A binder for this site on catechol 2,3-dioxygenase from Bradyrhizobium faced a mixed chemical problem. Exposed leucines and prolines lay among acidic and basic side chains, so covering the greasy parts meant coming close to charges of both signs, and to backbone groups that would otherwise hydrogen-bond with water.

The target sequence: MLDDAPLTIGIDRVGLAVRDVALSRDFFCECLGWRTVEENQGYPAAFVSDGGGIVTLWQVEGLANCVPFNHRNNVGLRHLALKVANLGALEALHTRAAAWPGTVIELAPRRSSKGTKMRFMVREPGGTRIEFTCMAPAQ

The starting minibinder, 85 residues long: MSAAEILRNASPEELARKAEEAQLNPYIAIQVFLEAGVSPEKIVRALGFVGNDSLEPYKKHFERRGYSELFDELMALFEELKRRQ

Here is the predicted structure of the unmutated complex.
Amino acid sequence: MLDDAPLTIGIDRVGLAVRDVALSRDFFCECLGWRTVEENQGYPAAFVSDGGGIVTLWQVEGLANCVPFNHRNNVGLRHLALKVANLGALEALHTRAAAWPGTVIELAPRRSSKGTKMRFMVREPGGTRIEFTCMAPAQ
Amino acid sequence: MSAAEILRNASPEELARKAEEAQLNPYIAIQVFLEAGVSPEKIVRALGFVGNDSLEPYKKHFERRGYSELFDELMALFEELKRRQ
């Protein structure tokens, strides 16, 4: 019979609809240290990567008619979670993100409910919700 | 009534509340209000009511869009509003 292994081998990319592609691109590239991936002309406006995966950034079509990101009431993404190497890196990133224009800290750094991870959450300047997480130190 | 018409007719206090409820940073709020036809003076009054009066961090984004003159106008209006408080 068939092998029980998953038929997919990972996430290829995640698409985010954002209020302003340039603001989101600058957050990923200048705040997080990601790079733009060379892309063909046209749509989408920006591809960014940290070497482990790709996020594509798509400009919302009608800014005045845009539905705000709402992880509680909108069907869709609650957040995108990104791995950070360790607690020191997590704390340094939090400091950078908290000072970044247009970013809102939605969850300050804290241990997860099971205690295995440290994490914090932001709403990035383009309006989507990003989590940063690493392994928690032993208690 | 259209979303743009609602915004054009709103008071600065109502615009400020809408921006806060929609979680708009100052740069995005300006774009939304301008697209709806709200005057720069009313926009500055609305943003003053949310307690955020600095646009300097967004200067390069205005410049990239070719809006350097608008940026200068908004900054002058903010300074005038601050002097009245």

Nothing here was measured: the structures were predicted, and each effect came from comparing how well the modelled interfaces were rated.

In the starting model, the binder's helix 3 lay across target L23 and L63, and the loop before it reached target R19, R123 and P125. Binder helix 5 ran from target P101 to the acidic D20, D26 and E30. Each mutant was built on the current lead and compared with it.

The first mutant, V32->S, ranked about level with the starting design. The valine, in binder helix 3, had rested against target L63 and A64, and the serine kept only L63. The contact with A64 apparently counted for little, and the valine stayed.

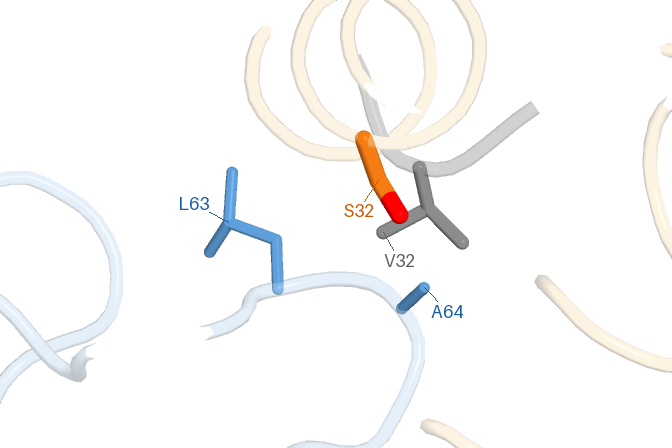
Binder V32->S beside target L63 and A64, with the old side chain gray, the new one orange and target residues blue. Only one of the repeated predictions is pictured each time, with dashes for its possible hydrogen bonds; the text counts only contacts that most of the models share.

A22->I + Y27->R was predicted to bind far worse. Binder A22, in helix 2, had made a backbone hydrogen bond to target R19, while Y27 in helix 3 had lain against target L23. The mutant could not be placed reliably on the target, and this pair alone could not show which replacement was responsible.

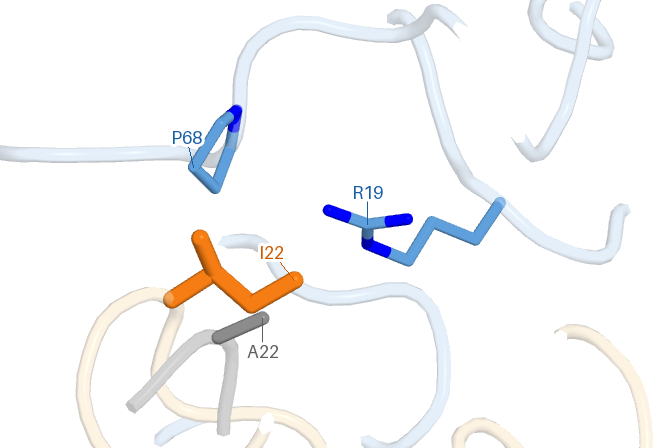
Binder A22->I with target R19 and P68.

With L24->E, computed binding went up. The leucine, in the binder loop before helix 3, had offered target R19 only nonpolar contact. Glutamate kept that contact and added a salt bridge, a plausible source of the gain. Elsewhere, binder E35 picked up target L63 and its backbone, while binder A22 lost its hydrogen bond to R19. This mutant became the current lead.

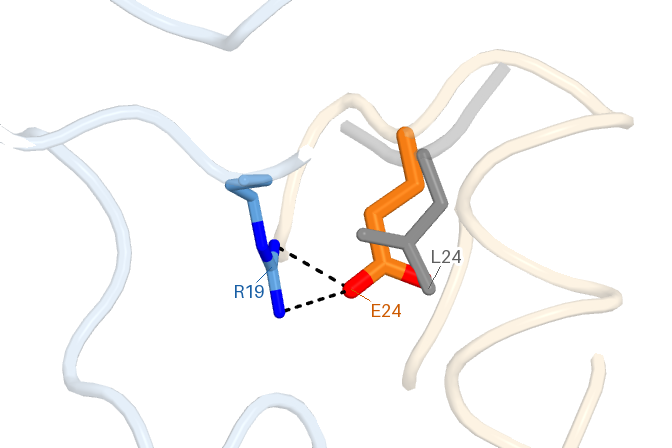
Binder L24->E next to target R19.

Y27->R on its own came out far behind in the prediction, with no dependable binding pose. Arginine is flexible and charged, and probably made a poor substitute for an aromatic face against target L23. This replacement could have been enough to explain the earlier double mutant's result.

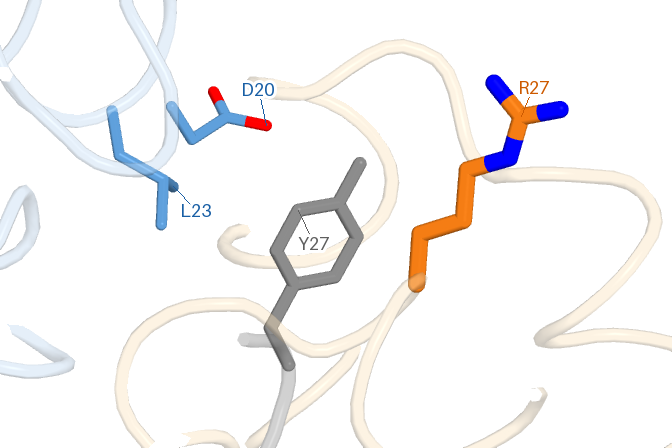
Binder Y27->R, laid onto the earlier design's pose, with target D20 and L23.

Y27->L + E35->R also ranked far lower, and its position on the target was uncertain. It removed the ring from target L23 along with the helix 3 glutamate that had hydrogen-bonded to the backbone of target L63 and A64. Arginine cannot accept hydrogen bonds as a carboxylate does, so the result did not establish whether leucine alone would serve at binder position 27.

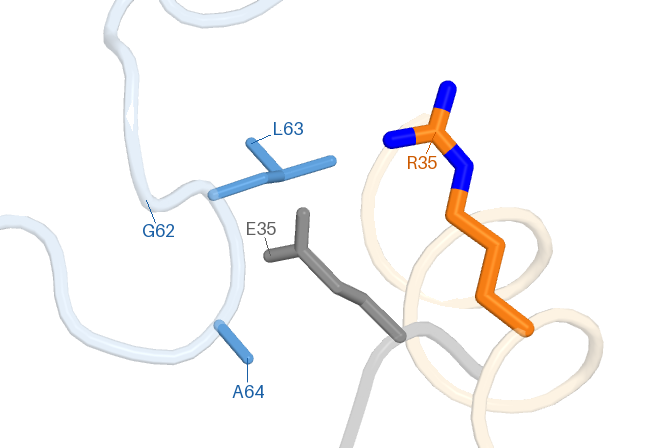
Binder E35->R near target G62, L63 and A64.

Computed binding fell sharply with N25->D. This binder loop asparagine had sat against target G102 and hydrogen-bonded to the backbone of P125, and without it no convincing complex emerged. Aspartate has nearly the same shape but lacks the amide donor, so it presumably set a negative charge against a backbone carbonyl.

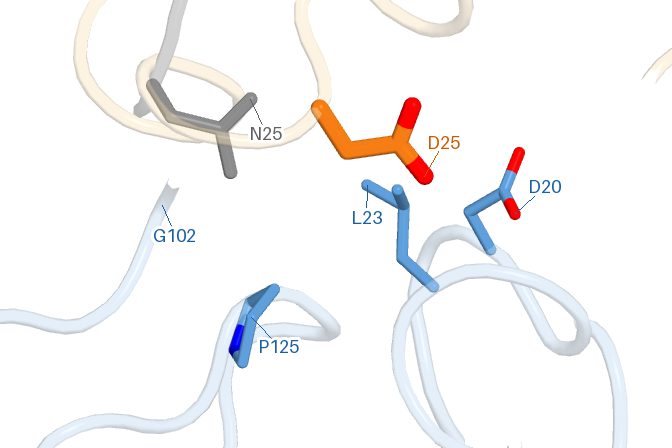
Binder N25->D, overlaid on the earlier design's pose, among target D20, L23, G102 and P125.

Y58->Q + H61->R was predicted to bind much worse and gave no trustworthy pose. In binder helix 5, Y58 had touched target L23 and P101 and hydrogen-bonded to the G102 backbone, while H61 had lain against target L23 and D26. Trading both rings for flexible polar chains probably uncovered the leucine, although their separate effects were unknown.

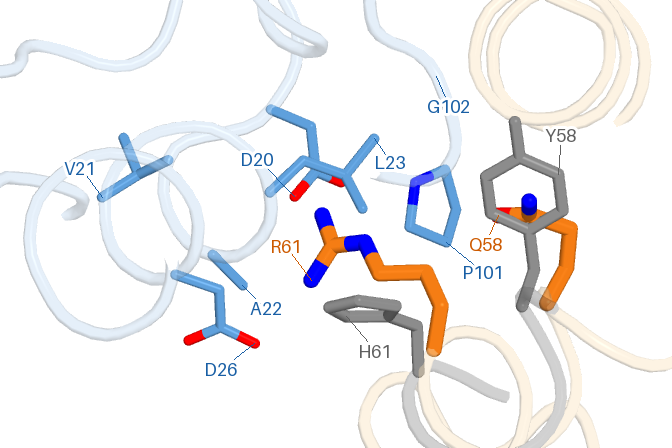
Binder Y58->Q + H61->R, set on the earlier design's pose, with target residues including L23, D26, P101 and G102.

The mutant I28->A ranked far below the current lead. The isoleucine in binder helix 3 had fitted against target R19, D20 and L23. A lone methyl group would likely leave a hollow there, consistent with the model's failure to dock the mutant with any certainty.

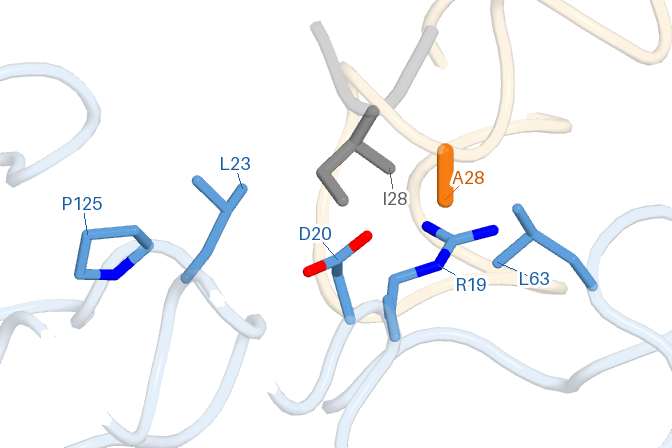
Binder I28->A, superimposed on the earlier design's pose, with target R19, D20, L23, L63 and P125.

For R65->Y, too, computed binding dropped steeply. The arginine in binder helix 5 had formed a salt bridge with target D20, which a neutral tyrosine could not reproduce. The pose became unreliable, suggesting that this charge pair helped locate the helix, though the ring may also have fitted badly.

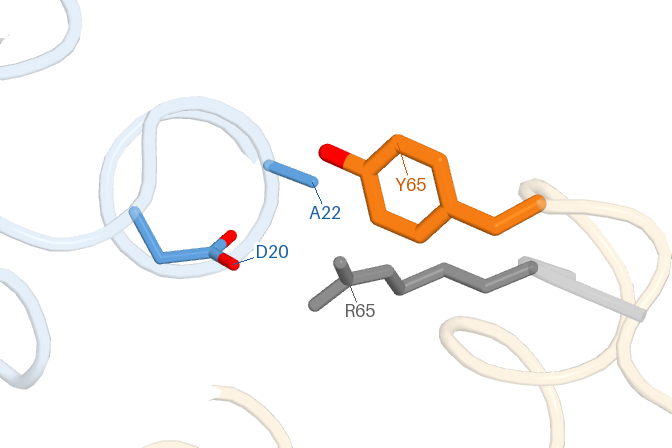
Binder R65->Y beside target D20 and A22.

Q31->L + M75->E came out ahead in the prediction. The glutamine in binder helix 3 had only grazed target L63, whereas leucine settled against it. Binder position 75, in helix 6, had no consistent target contact before or after. The new leucine pairing was the more obvious explanation, but neither replacement was tested alone, and both passed into the current lead.

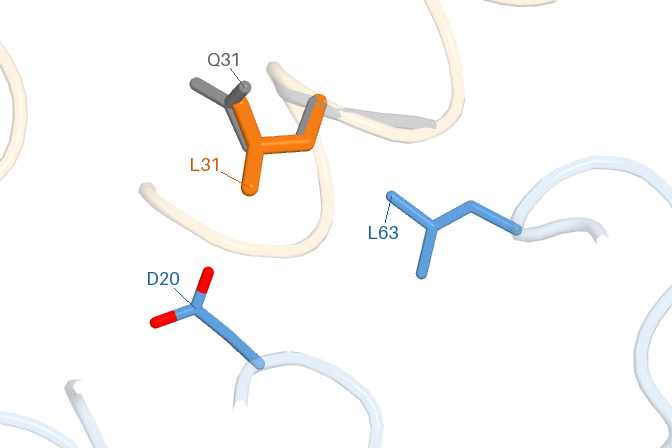
Binder Q31->L with target D20 and L63.

L31->R + Y58->F ranked much lower. Binder R31 still touched target L63 and even gained a salt bridge to D20. Binder F58 touched target P101 and G102 but, lacking a hydroxyl, lost the hydrogen bond to the G102 backbone, and binder K60 lost a salt bridge to target D26. Those losses, or the charge beside L63, may have outweighed the new ion pair.

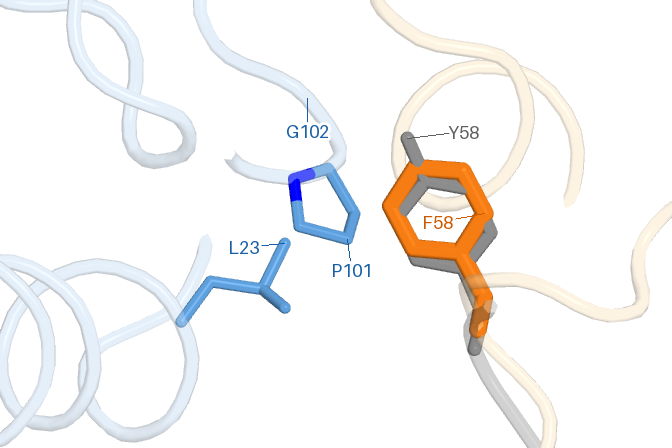
Binder Y58->F near target L23, P101 and G102.

A large fall in computed binding followed E24->N + L31->P, and the complex was no longer well defined. Asparagine removed the charge that had paired with target R19. Proline took the leucine away from target L63 and may also have distorted binder helix 3. Either could have done the damage.

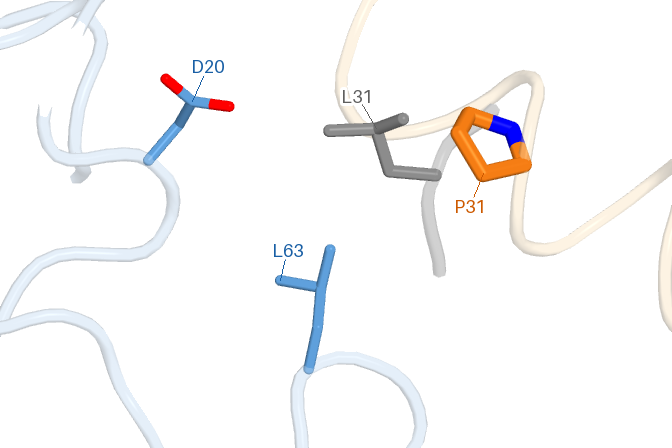
Binder L31->P beside target D20 and L63.

A3->R was predicted to bind better. The alanine in binder helix 1 had simply touched target N65. Arginine kept that contact, and both it and binder A4 now made backbone hydrogen bonds with N65, although binder K60 lost its salt bridge to target E30. No new charge pair appeared, so the gain may have come from a closer seating of helix 1. The arginine was carried forward.

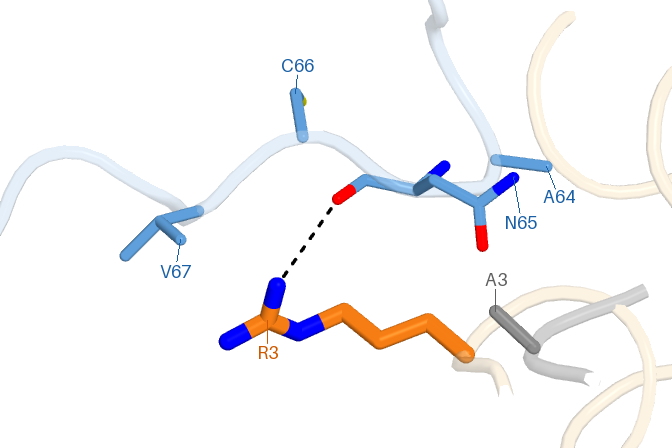
Binder A3->R along target A64, N65, C66 and V67.

The mutant E24->D + H61->Y ranked higher and became the current lead. The shorter acid in the binder loop preserved the salt bridge to target R19 while giving up its packing there. In helix 5, tyrosine kept the histidine's contacts with target L23 and D26, reached target A22 and hydrogen-bonded to D26. Binder Y27 also gained contact with target D20, and K60 regained target E30. The larger ring looked like the useful change, but the pair did not isolate it.

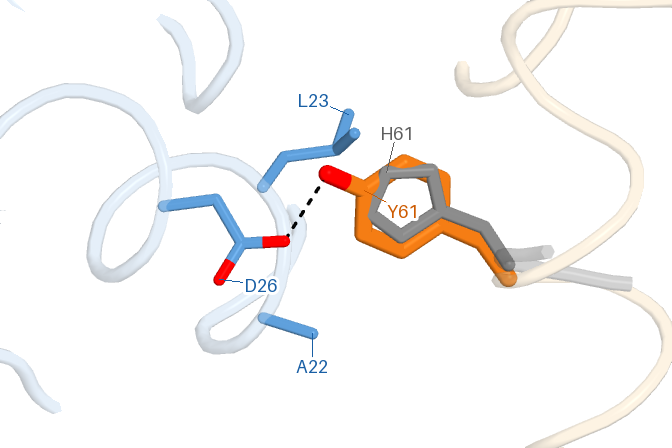
Binder H61->Y against target A22, L23 and D26.

I28->L + L31->D came out well behind in the prediction, without a credible pose. Leucine altered the branching of the helix 3 side chain that had fitted against target R19 and L23. Aspartate put a charge where binder L31 had covered target L63, and near the like-charged target D20. The acid seemed the harsher replacement, but a need for isoleucine's shape could not be excluded.

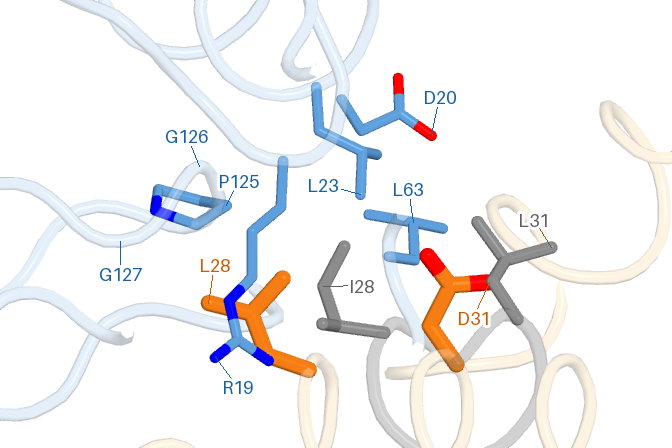
Binder I28->L + L31->D with target residues including R19, D20, L23 and L63.

With P57->I + R64->W, predicted binding was far worse and the binder's placement doubtful. In binder helix 5, P57 had rested on target P101, and R64 had paired with target D26 while lying close to the positive target R25. Tryptophan would relieve that repulsion but forfeit the salt bridge, and replacing the proline could have altered the helix as well.

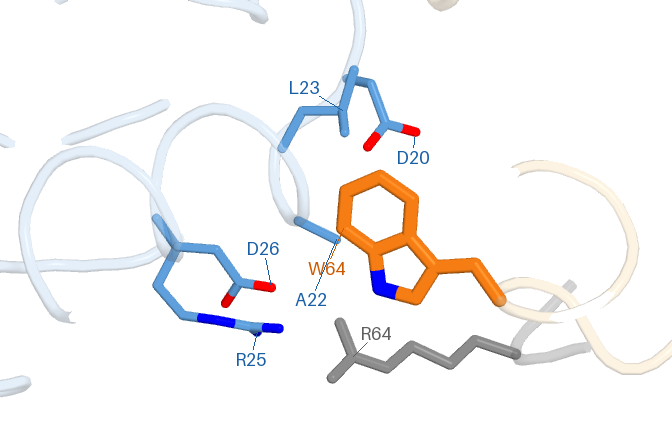
Binder R64->W, laid onto the earlier design's pose, with target D20, A22, L23, R25 and D26.

Computed binding went down with R3->E + Q23->A. Binder R3 had touched target N65 and V67, whereas glutamate touched A64 and N65 and lacked the backbone hydrogen bond. Alanine in the binder loop still met target R123 but could not make the glutamine's hydrogen bond to it. Either missing bond could have contributed, and neither replacement was kept.

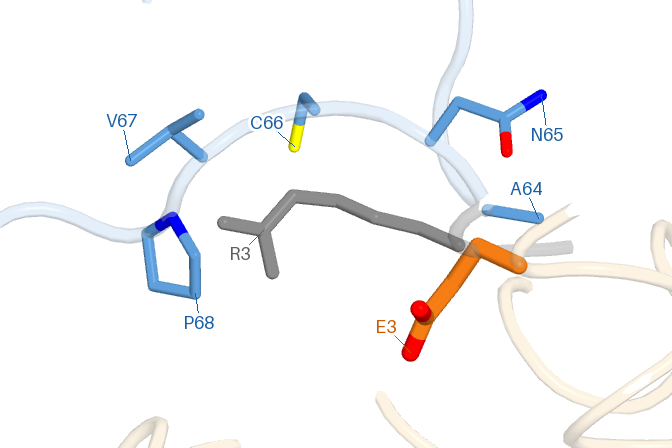
Binder R3->E along target A64, N65, C66, V67 and P68.

The best design overall was the one reached with E24->D + H61->Y. Relative to the start it carried A3->R + L24->D + Q31->L + H61->Y + M75->E, and it was predicted to bind far better, with a confidently modelled interface.

Its sequence: MSRAEILRNASPEELARKAEEAQDNPYIAILVFLEAGVSPEKIVRALGFVGNDSLEPYKKYFERRGYSELFDELEALFEELKRRQ

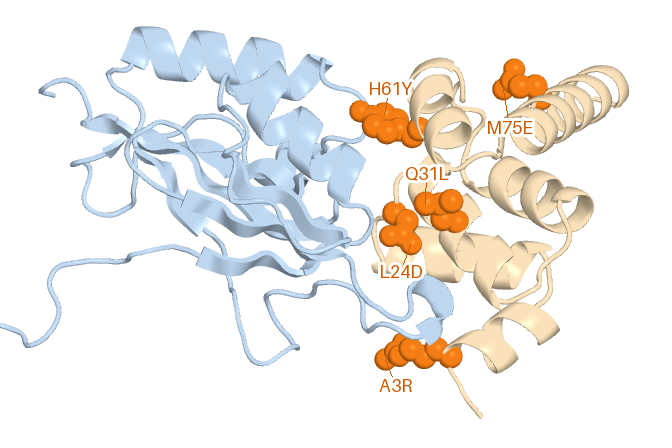
The final complex, with the target pale blue, the binder pale orange and the side chains that differ from the start as orange spheres.

Taken together, the predictions favored generous nonpolar cover for the target's two leucines. Binder Y27, I28, Y58 and Y61 surrounded target L23, and binder L31 lay on L63, where the neighboring position 32 tolerated serine. Around these patches they favored matched charges: an acid at binder position 24 for target R19, arginine at 65 for target D20, and, less directly tested, binder K60 and R64 facing the acidic target helix that carries D26 and E30.

The favored design also supplied partners for the target backbone, through binder N25 at P125, Y58 at G102 and E35 at L63 and A64, while arginine at position 3 helped by the target's N65. The clearest things to avoid in these predictions were arginine at binder position 27, an acid at 25, a small side chain at 28 and tyrosine in place of R65. Charge or proline at 31 and loss of the Y58 hydroxyl also looked unfavorable, though that evidence came only from double mutants.